# Side-chain swaps in a minibinder against a DUF3347 protein

The target is a bacterial DUF3347 domain-containing protein, possibly just one domain of it. Every structure and binding effect described here is computed, not measured.

Target sequence: MFKQTLIIAFTAVAVCSSAVSAQHEHHQHEKEQKKHSEHKMPMNTMPEFNEKELGKVYMHYLHLKSALVASDNKEAGKSAKMLAASLKEVKIMDAAYKDALAVSKASDLAGRRKAFATLSILMADKFKGNLESGEIYVAFCPMANKNKGAYWLSAEKEIKNPYFGDKMLKCGSVKDVIK

Starting binder: QHLKPYKYKNLEELLRELRQQARQLQESARDRYEKIKEKGDPKELEKFMEEYEEMMENFMEYMREKLEEFNQ

Here is the predicted structure of the unmutated complex.
Amino acid sequence: MFKQTLIIAFTAVAVCSSAVSAQHEHHQHEKEQKKHSEHKMPMNTMPEFNEKELGKVYMHYLHLKSALVASDNKEAGKSAKMLAASLKEVKIMDAAYKDALAVSKASDLAGRRKAFATLSILMADKFKGNLESGEIYVAFCPMANKNKGAYWLSAEKEIKNPYFGDKMLKCGSVKDVIK
Amino acid sequence: QHLKPYKYKNLEELLRELRQQARQLQESARDRYEKIKEKGDPKELEKFMEEYEEMMENFMEYMREKLEEFNQ
């Protein structure tokens, strides 16, 4: 009884999800009224910070995030070391420095992603009120961190999940924007 | 202040989120399968099937936990 109910519920959710996505995309394809000449493809829109050291910190944070998205454990460790070094140059980021070190010292992706979740929260708090221009997207995946949920920061609206990588690359949504 | 853990306002919001996550899981699985199909590597296919099954189990557990929270 429970096994049958569980299987039916699982199948129904998956089928509904697929049908909704397919319909939405078909209707949007034909109307292309945007004027565009040569838009440079925005690979990421880097904000400007009130302090240059924060820009360097954010750049290293994004490199770490990208390594986690790619599930590249070696590059994630290297990027976390560079992030930690950049955080030493910013006097008021002692807690973020500790979290960056925890990412760098973890031995596998699971440990790095756990520490990255805490780091991301501190980064969001430190960047609020410190942008001169541009924006930072704050994304959230509720299944990350053993279903406790986890945030991350992105220069782009597109969801590329650093906690799951390819296993669930699109998990998440933008929940806040830092301007 | 730190970002707070996200909390759903009501059952309708939770159900909308669950549907979105199911779509995202399916989309990610489809994208991975398409890449594996292009390469034709049976070892990658086996790894994908195991990881997909694990992710589906995690999603079912998440769904159960969150629906139980609303029954409290």
């Amino acid at each position: 009884m429970f096994k049958q109910t569980l299987i039916i519920a699982f199948t129904a959710v998956a089928v509904c999800s697929s049908a909704v996505s397919a319909q939405h995309e078909h209707h949007q394809h034909e109307k292309e009224q945007k004027k565009h000449s040569e838009h440079k493809m925005p690979m990421n829109t880097m904000p400007e910070f009130n302090e240059k050291e924060l820009g360097k910190v954010y750049m290293h944070y994004l490199h770490l995030k990208s390594a986690l998205v790619a599930s590249d454990n070696k590059e994630a460790g290297k990027s976390a070391k560079m992030l930690a070094a950049s955080l030493k140059e910013v006097k008021i980021m002692d807690a973020a420095y500790k979290d960056a070190l925890a990412v760098s010292k973890a031995s596998d992706l699971a440990g790095r992603r756990k520490a990255f979740a805490t780091l991301s929260i501190l980064m969001a708090d430190k960047f609020k009120g410190n942008l001169e221009s541009g924006e930072i997207y704050v994304a959230f995946c509720p299944m990350a961190n053993k279903n406790k949920g986890a945030y991350w920061l992105s220069a782009e609206k597109e969801i590329k999940n650093p906690y799951f990588g390819d296993k669930m690359l699109k998990c998440g949504s933008v929940k806040d924007v830092i301007k | 202040q730190h970002l707070k853990p996200y909390k759903y306002k009501n059952l309708e919001e939770l159900l909308r989120e669950l549907r979105q996550q199911a779509r995202q899981l399916q989309e990610s699985a489809r994208d991975r399968y398409e890449k594996i199909k292009e390469k034709g590597d049976p070892k990658e296919l086996e790894k994908f099937m195991e990881e997909y099954e694990e992710m589906m189990e995690n999603f079912m557990e998440y769904m159960r936990e969150k629906l139980e929270e609303f029954n409290q």

The binder has 72 residues, with an opening loop and two helices. In the loop, H2 hydrogen-bonds to target D125, L3 rests against target I121, A124 and Y151, and Y6 meets target F140. Both helices lie across target P142, M143 and the loop around K167 and M168. Each round is compared with the parent, the best design so far.

## Round 1: R64->E

Binder R64, in helix 2, has no lasting target contact. Reversing its charge is predicted to be neutral, and the parent stays. The binder shifts, but E64 also finds no stable partner.

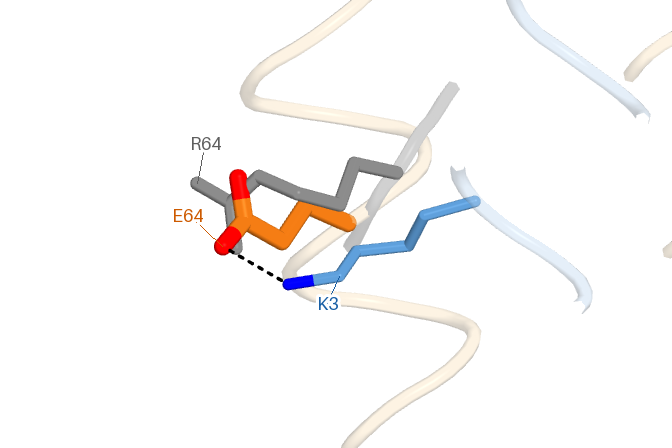
R64->E near target K3, with the old side chain gray, the new one orange and target residues blue. Only one of the repeated predictions is pictured each time, with dashes for its possible hydrogen bonds; only those that persist from model to model count as bonds in the text.

## Round 2: M56->K

Binder M56, in helix 2, leans on target F10. Predicted affinity is essentially unchanged, so the swap is dropped. In an altered pose, K56 meets target V13 and binder Y52 reaches target C16. Lysine's hydrocarbon stem may stand in for methionine.

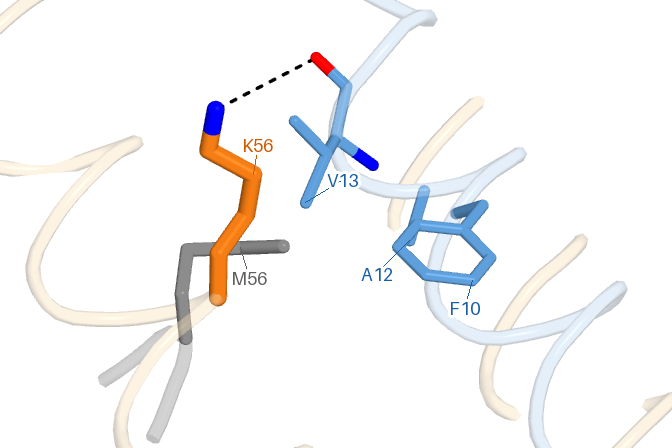
M56->K with target F10, A12 and V13.

## Round 3: Q21->T

In helix 1, binder Q21 touches target P142 and M143. Predicted affinity increases greatly, and this becomes the parent. T21 keeps only M143, while the binder repositions and its E17 and E27 form salt bridges with target K175 and K170, respectively. A shorter, partly nonpolar side chain probably lets the helix settle better against this hydrophobic patch.

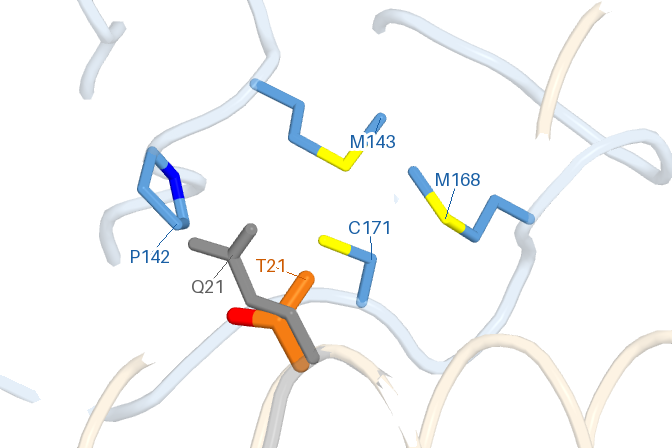
Q21->T with target P142, M143, M168 and C171.

## Round 4: Y52->I + F59->M

These helix 2 aromatics contact target A9 and M143, respectively. The pair is predicted to be deleterious and is discarded. The binder moves, and I52 loses touch with the target while M59 retains M143. Lost aromatic surface may be the cost, though neither swap is isolated.

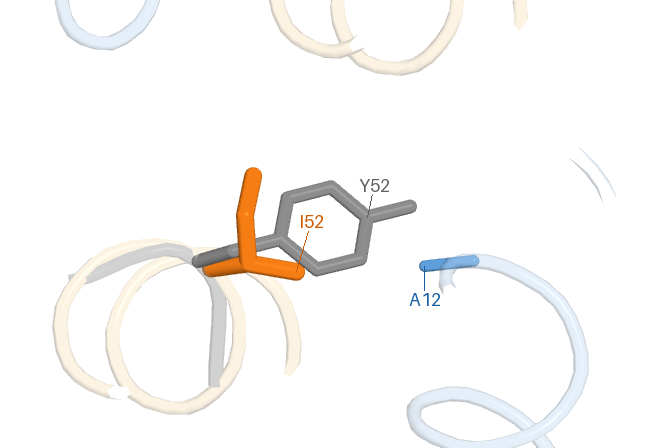
Y52->I with target A12, the old binder overlaid on the new pose.

## Round 5: R64->E

Binder R64 still lacks a consistent partner in the T21 parent. The swap is again predicted to be harmless, and is not kept. As the binder resettles, its Y52 meets target T11. E64 only grazes target K3, probably too little for charge to matter.

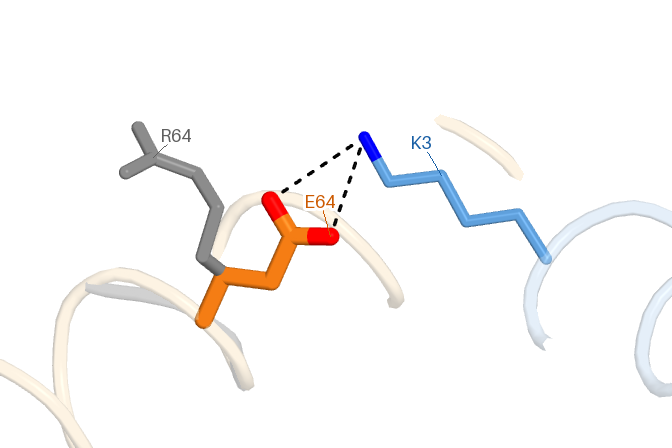
R64->E with target K3, the old binder overlaid on the new pose.

## Round 6: D31->E + E46->L

Binder D31, in helix 1, forms a salt bridge with target K170, while E46 in helix 2 has no regular contact. The predicted effect is negative, so the parent stands. E31 keeps the bridge and L46 stays unengaged, but the binder moves, losing the links from its H2 to target D125 and its E27 to target K170. Either swap could be responsible.

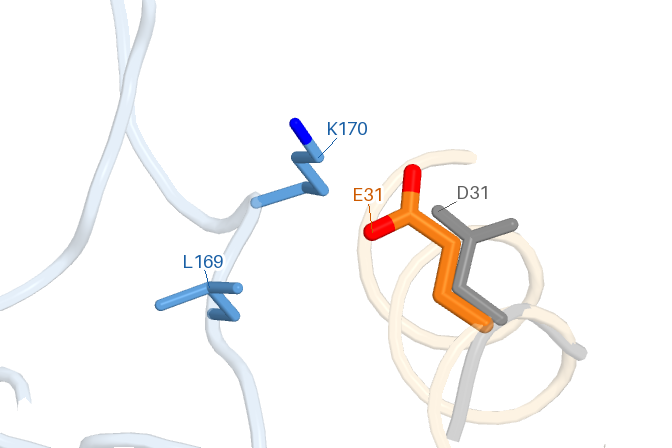
D31->E with target L169 and K170, the old binder overlaid on the new pose.

## Round 7: M56->K

In the current parent, binder M56 only brushes target I8 and A12. Here lysine is predicted to be beneficial and is carried forward. K56 lies against target C16, and in the adjusted pose binder L15, L25 and Q26 reach target I8, C16 and A19, respectively. Since the swap was neutral before T21, its value probably depends on how the binder sits.

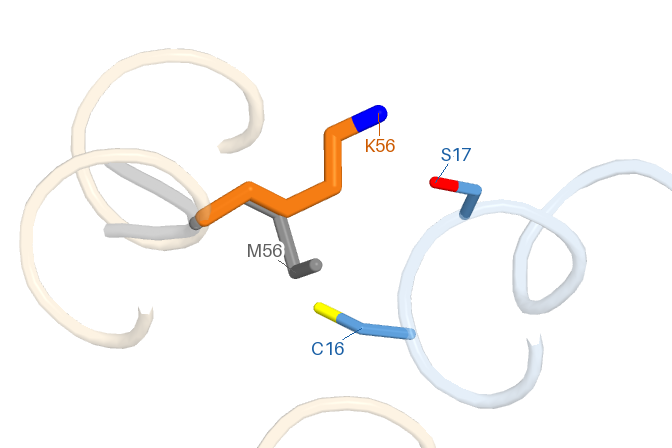
M56->K with target C16 and S17, the old binder overlaid on the new pose.

## Round 8: M63->A

Binder M63, in helix 2, rests on target A9. Trimming it leaves predicted affinity about level, and the parent remains. A63 loses the contact, as do binder K56 with target C16 and binder F59 with target A12. Binder F59 and M60 pick up target V13 and F10, perhaps compensating.

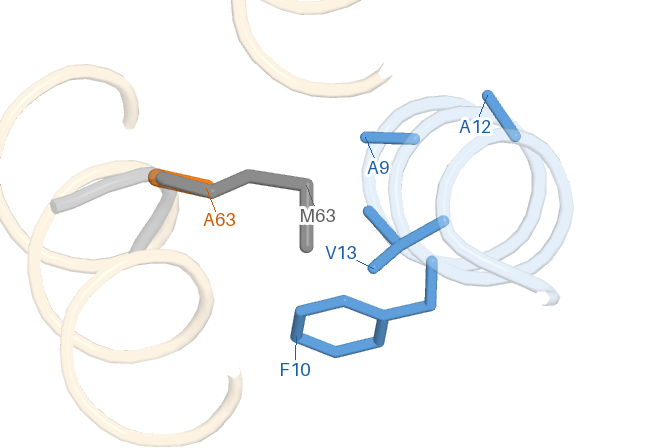
M63->A with target A9, F10, A12 and V13.

## Round 9: E38->A

Binder E38, in helix 1, makes no persistent target contact. Alanine is predicted to be neutral and is not adopted. A38 is equally unengaged, so there is probably little to lose or gain.

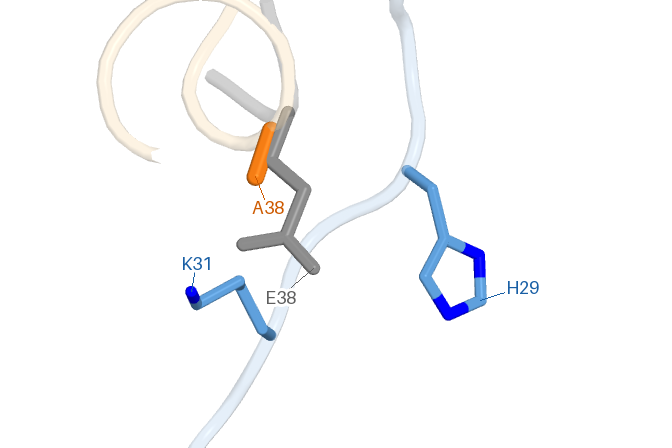
E38->A with target H29 and K31, the old binder overlaid on the new pose.

## Round 10: F48->N

In helix 2, binder F48 covers target V20. Predicted affinity decreases, so F48 stays. N48 has no stable contact, and the displaced binder loses the links from its L25 to target C16 and its K66 to target N147, although its Q24 gains a hydrogen bond to target K170. A small polar amide likely cannot replace a ring against valine.

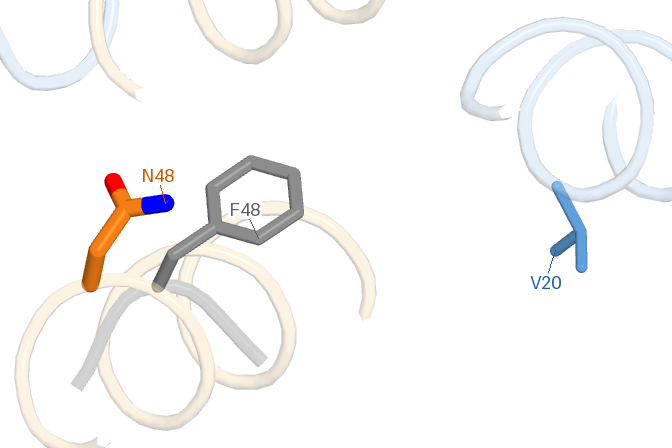
F48->N with target V20.

## Round 11: E34->T

Binder E34, in helix 1, hydrogen-bonds to target H27. The predicted effect is negligible, and the parent is retained. T34 no longer reaches the target, and binder L15 and F59 lose target I8 and A12. These contacts appear dispensable here.

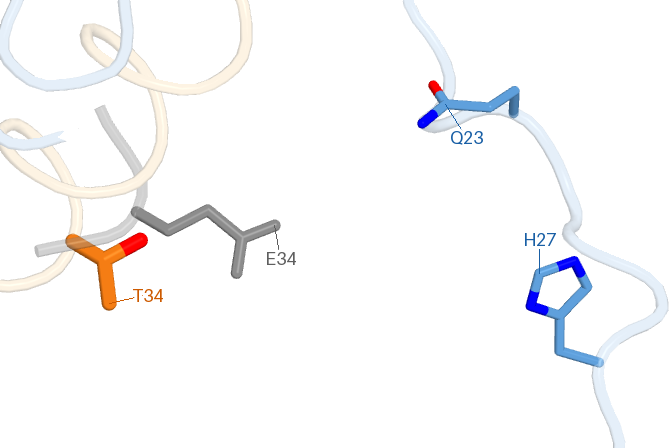
E34->T with target Q23 and H27.

## Round 12: Q26->M + E51->A

Binder Q26, in helix 1, touches target V15 and A19, and E51 in helix 2 lies along target K167. Together the swaps are predicted to be harmful and are dropped. M26 keeps only V15, A51 still meets K167, and binder K66 loses its hydrogen bond to target N147. Removing an acid beside a lysine may contribute, but the effects cannot be separated.

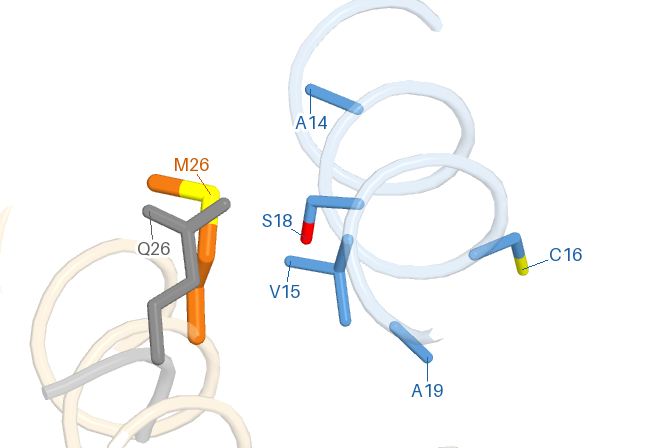
Q26->M with target A14, V15, C16, S18 and A19.

## Round 13: K35->R + Y62->M

Binder K35, in helix 1, has no steady partner, while Y62 in helix 2 contacts target P142, M143 and N147. The predicted effect is positive, and both swaps enter the parent. R35 forms a salt bridge with target D166, and M62 keeps tyrosine's partners. Binder Q24 and N58 gain hydrogen bonds to target K170 and N147. Arginine's reach and methionine's flexibility could each help, and neither is tested alone.

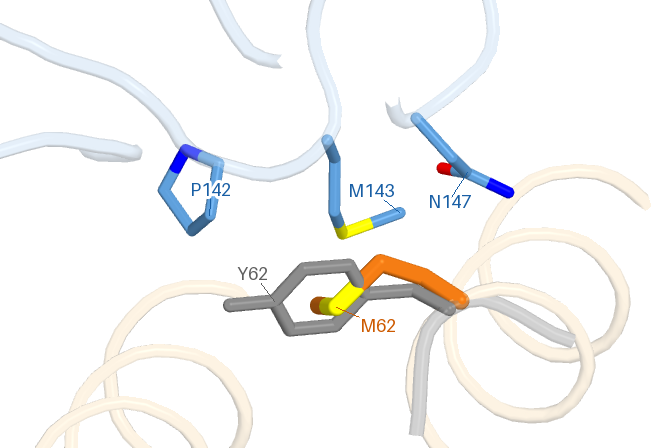
Y62->M with target P142, M143 and N147.

## Round 14: Y52->E

Binder Y52 now hydrogen-bonds to the backbone of target C16 and lies over target A19 and V20. Glutamate is predicted to be deleterious, so tyrosine stays. The binder shifts and E52 holds no contact. Isoleucine also disengaged in round 4, suggesting that this site suits tyrosine's long ring and hydroxyl.

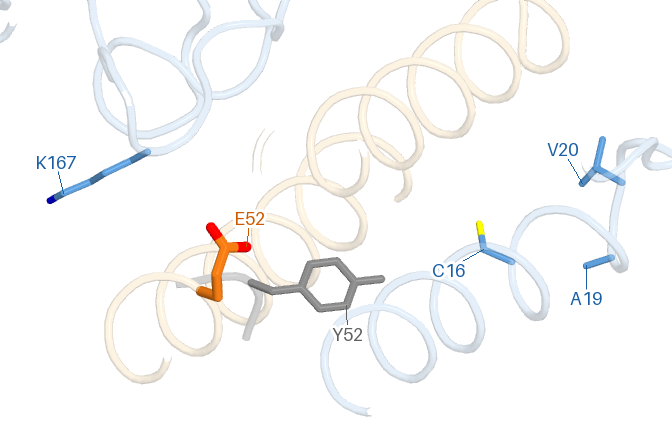
Y52->E with target C16, A19, V20 and K167.

## Round 15: H2->R

In the opening loop, binder H2 hydrogen-bonds to target D125. Predicted affinity hardly moves, and the parent stands. R2 settles against target I121 and L122 rather than pairing with the aspartate. Binder L15, K56 and F59 lose contacts while Y52 and M60 gain some, perhaps an even trade.

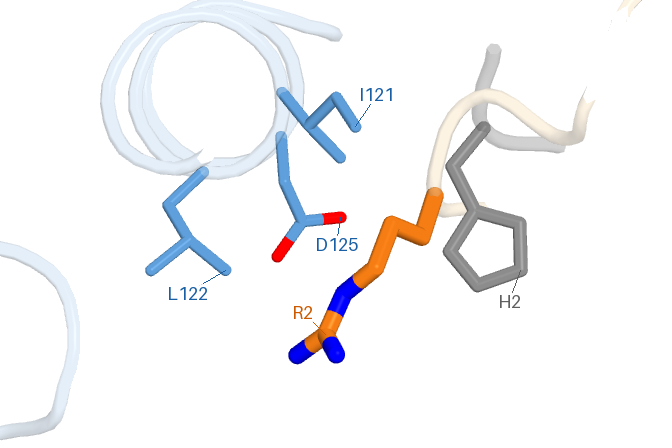
H2->R with target I121, L122 and D125.

## What the target wants

The best design carries Q21->T, M56->K and K35->R + Y62->M. Its predicted affinity is far above the starting design's, and its modelled interface is confident.

Final binder: QHLKPYKYKNLEELLRELRQTARQLQESARDRYERIKEKGDPKELEKFMEEYEEMKENFMEMMREKLEEFNQ

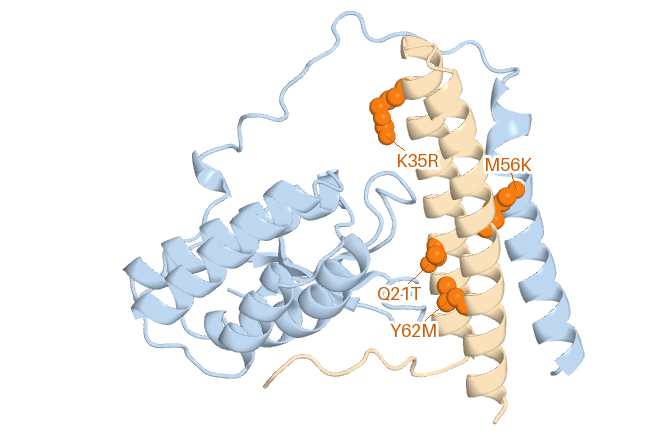
The final complex, with the target pale blue, the binder pale orange and changed side chains as orange spheres.

The predictions favor compact threonine at binder position 21, against target M143, with nonpolar F59 and M62 on the same patch. Along the target's first helix, they favor aromatic binder F48 and Y52 over target V20 and A19, and K56 beside target C16 once T21 is present. Binder L3, Y6, L25 and M55 supply further hydrophobic contact, though none is varied.

Around these, the model pairs opposite charges: binder E17, D31 and E54 with target K175, K170 and K167, and binder R35 with target D166. Binder positions 2, 34, 38, 63 and 64 tolerate the swaps tried. The predictions argue against replacing the rings at 48 or 52 with smaller polar or acidic side chains, and against the three discarded double swaps, whose individual costs remain unknown.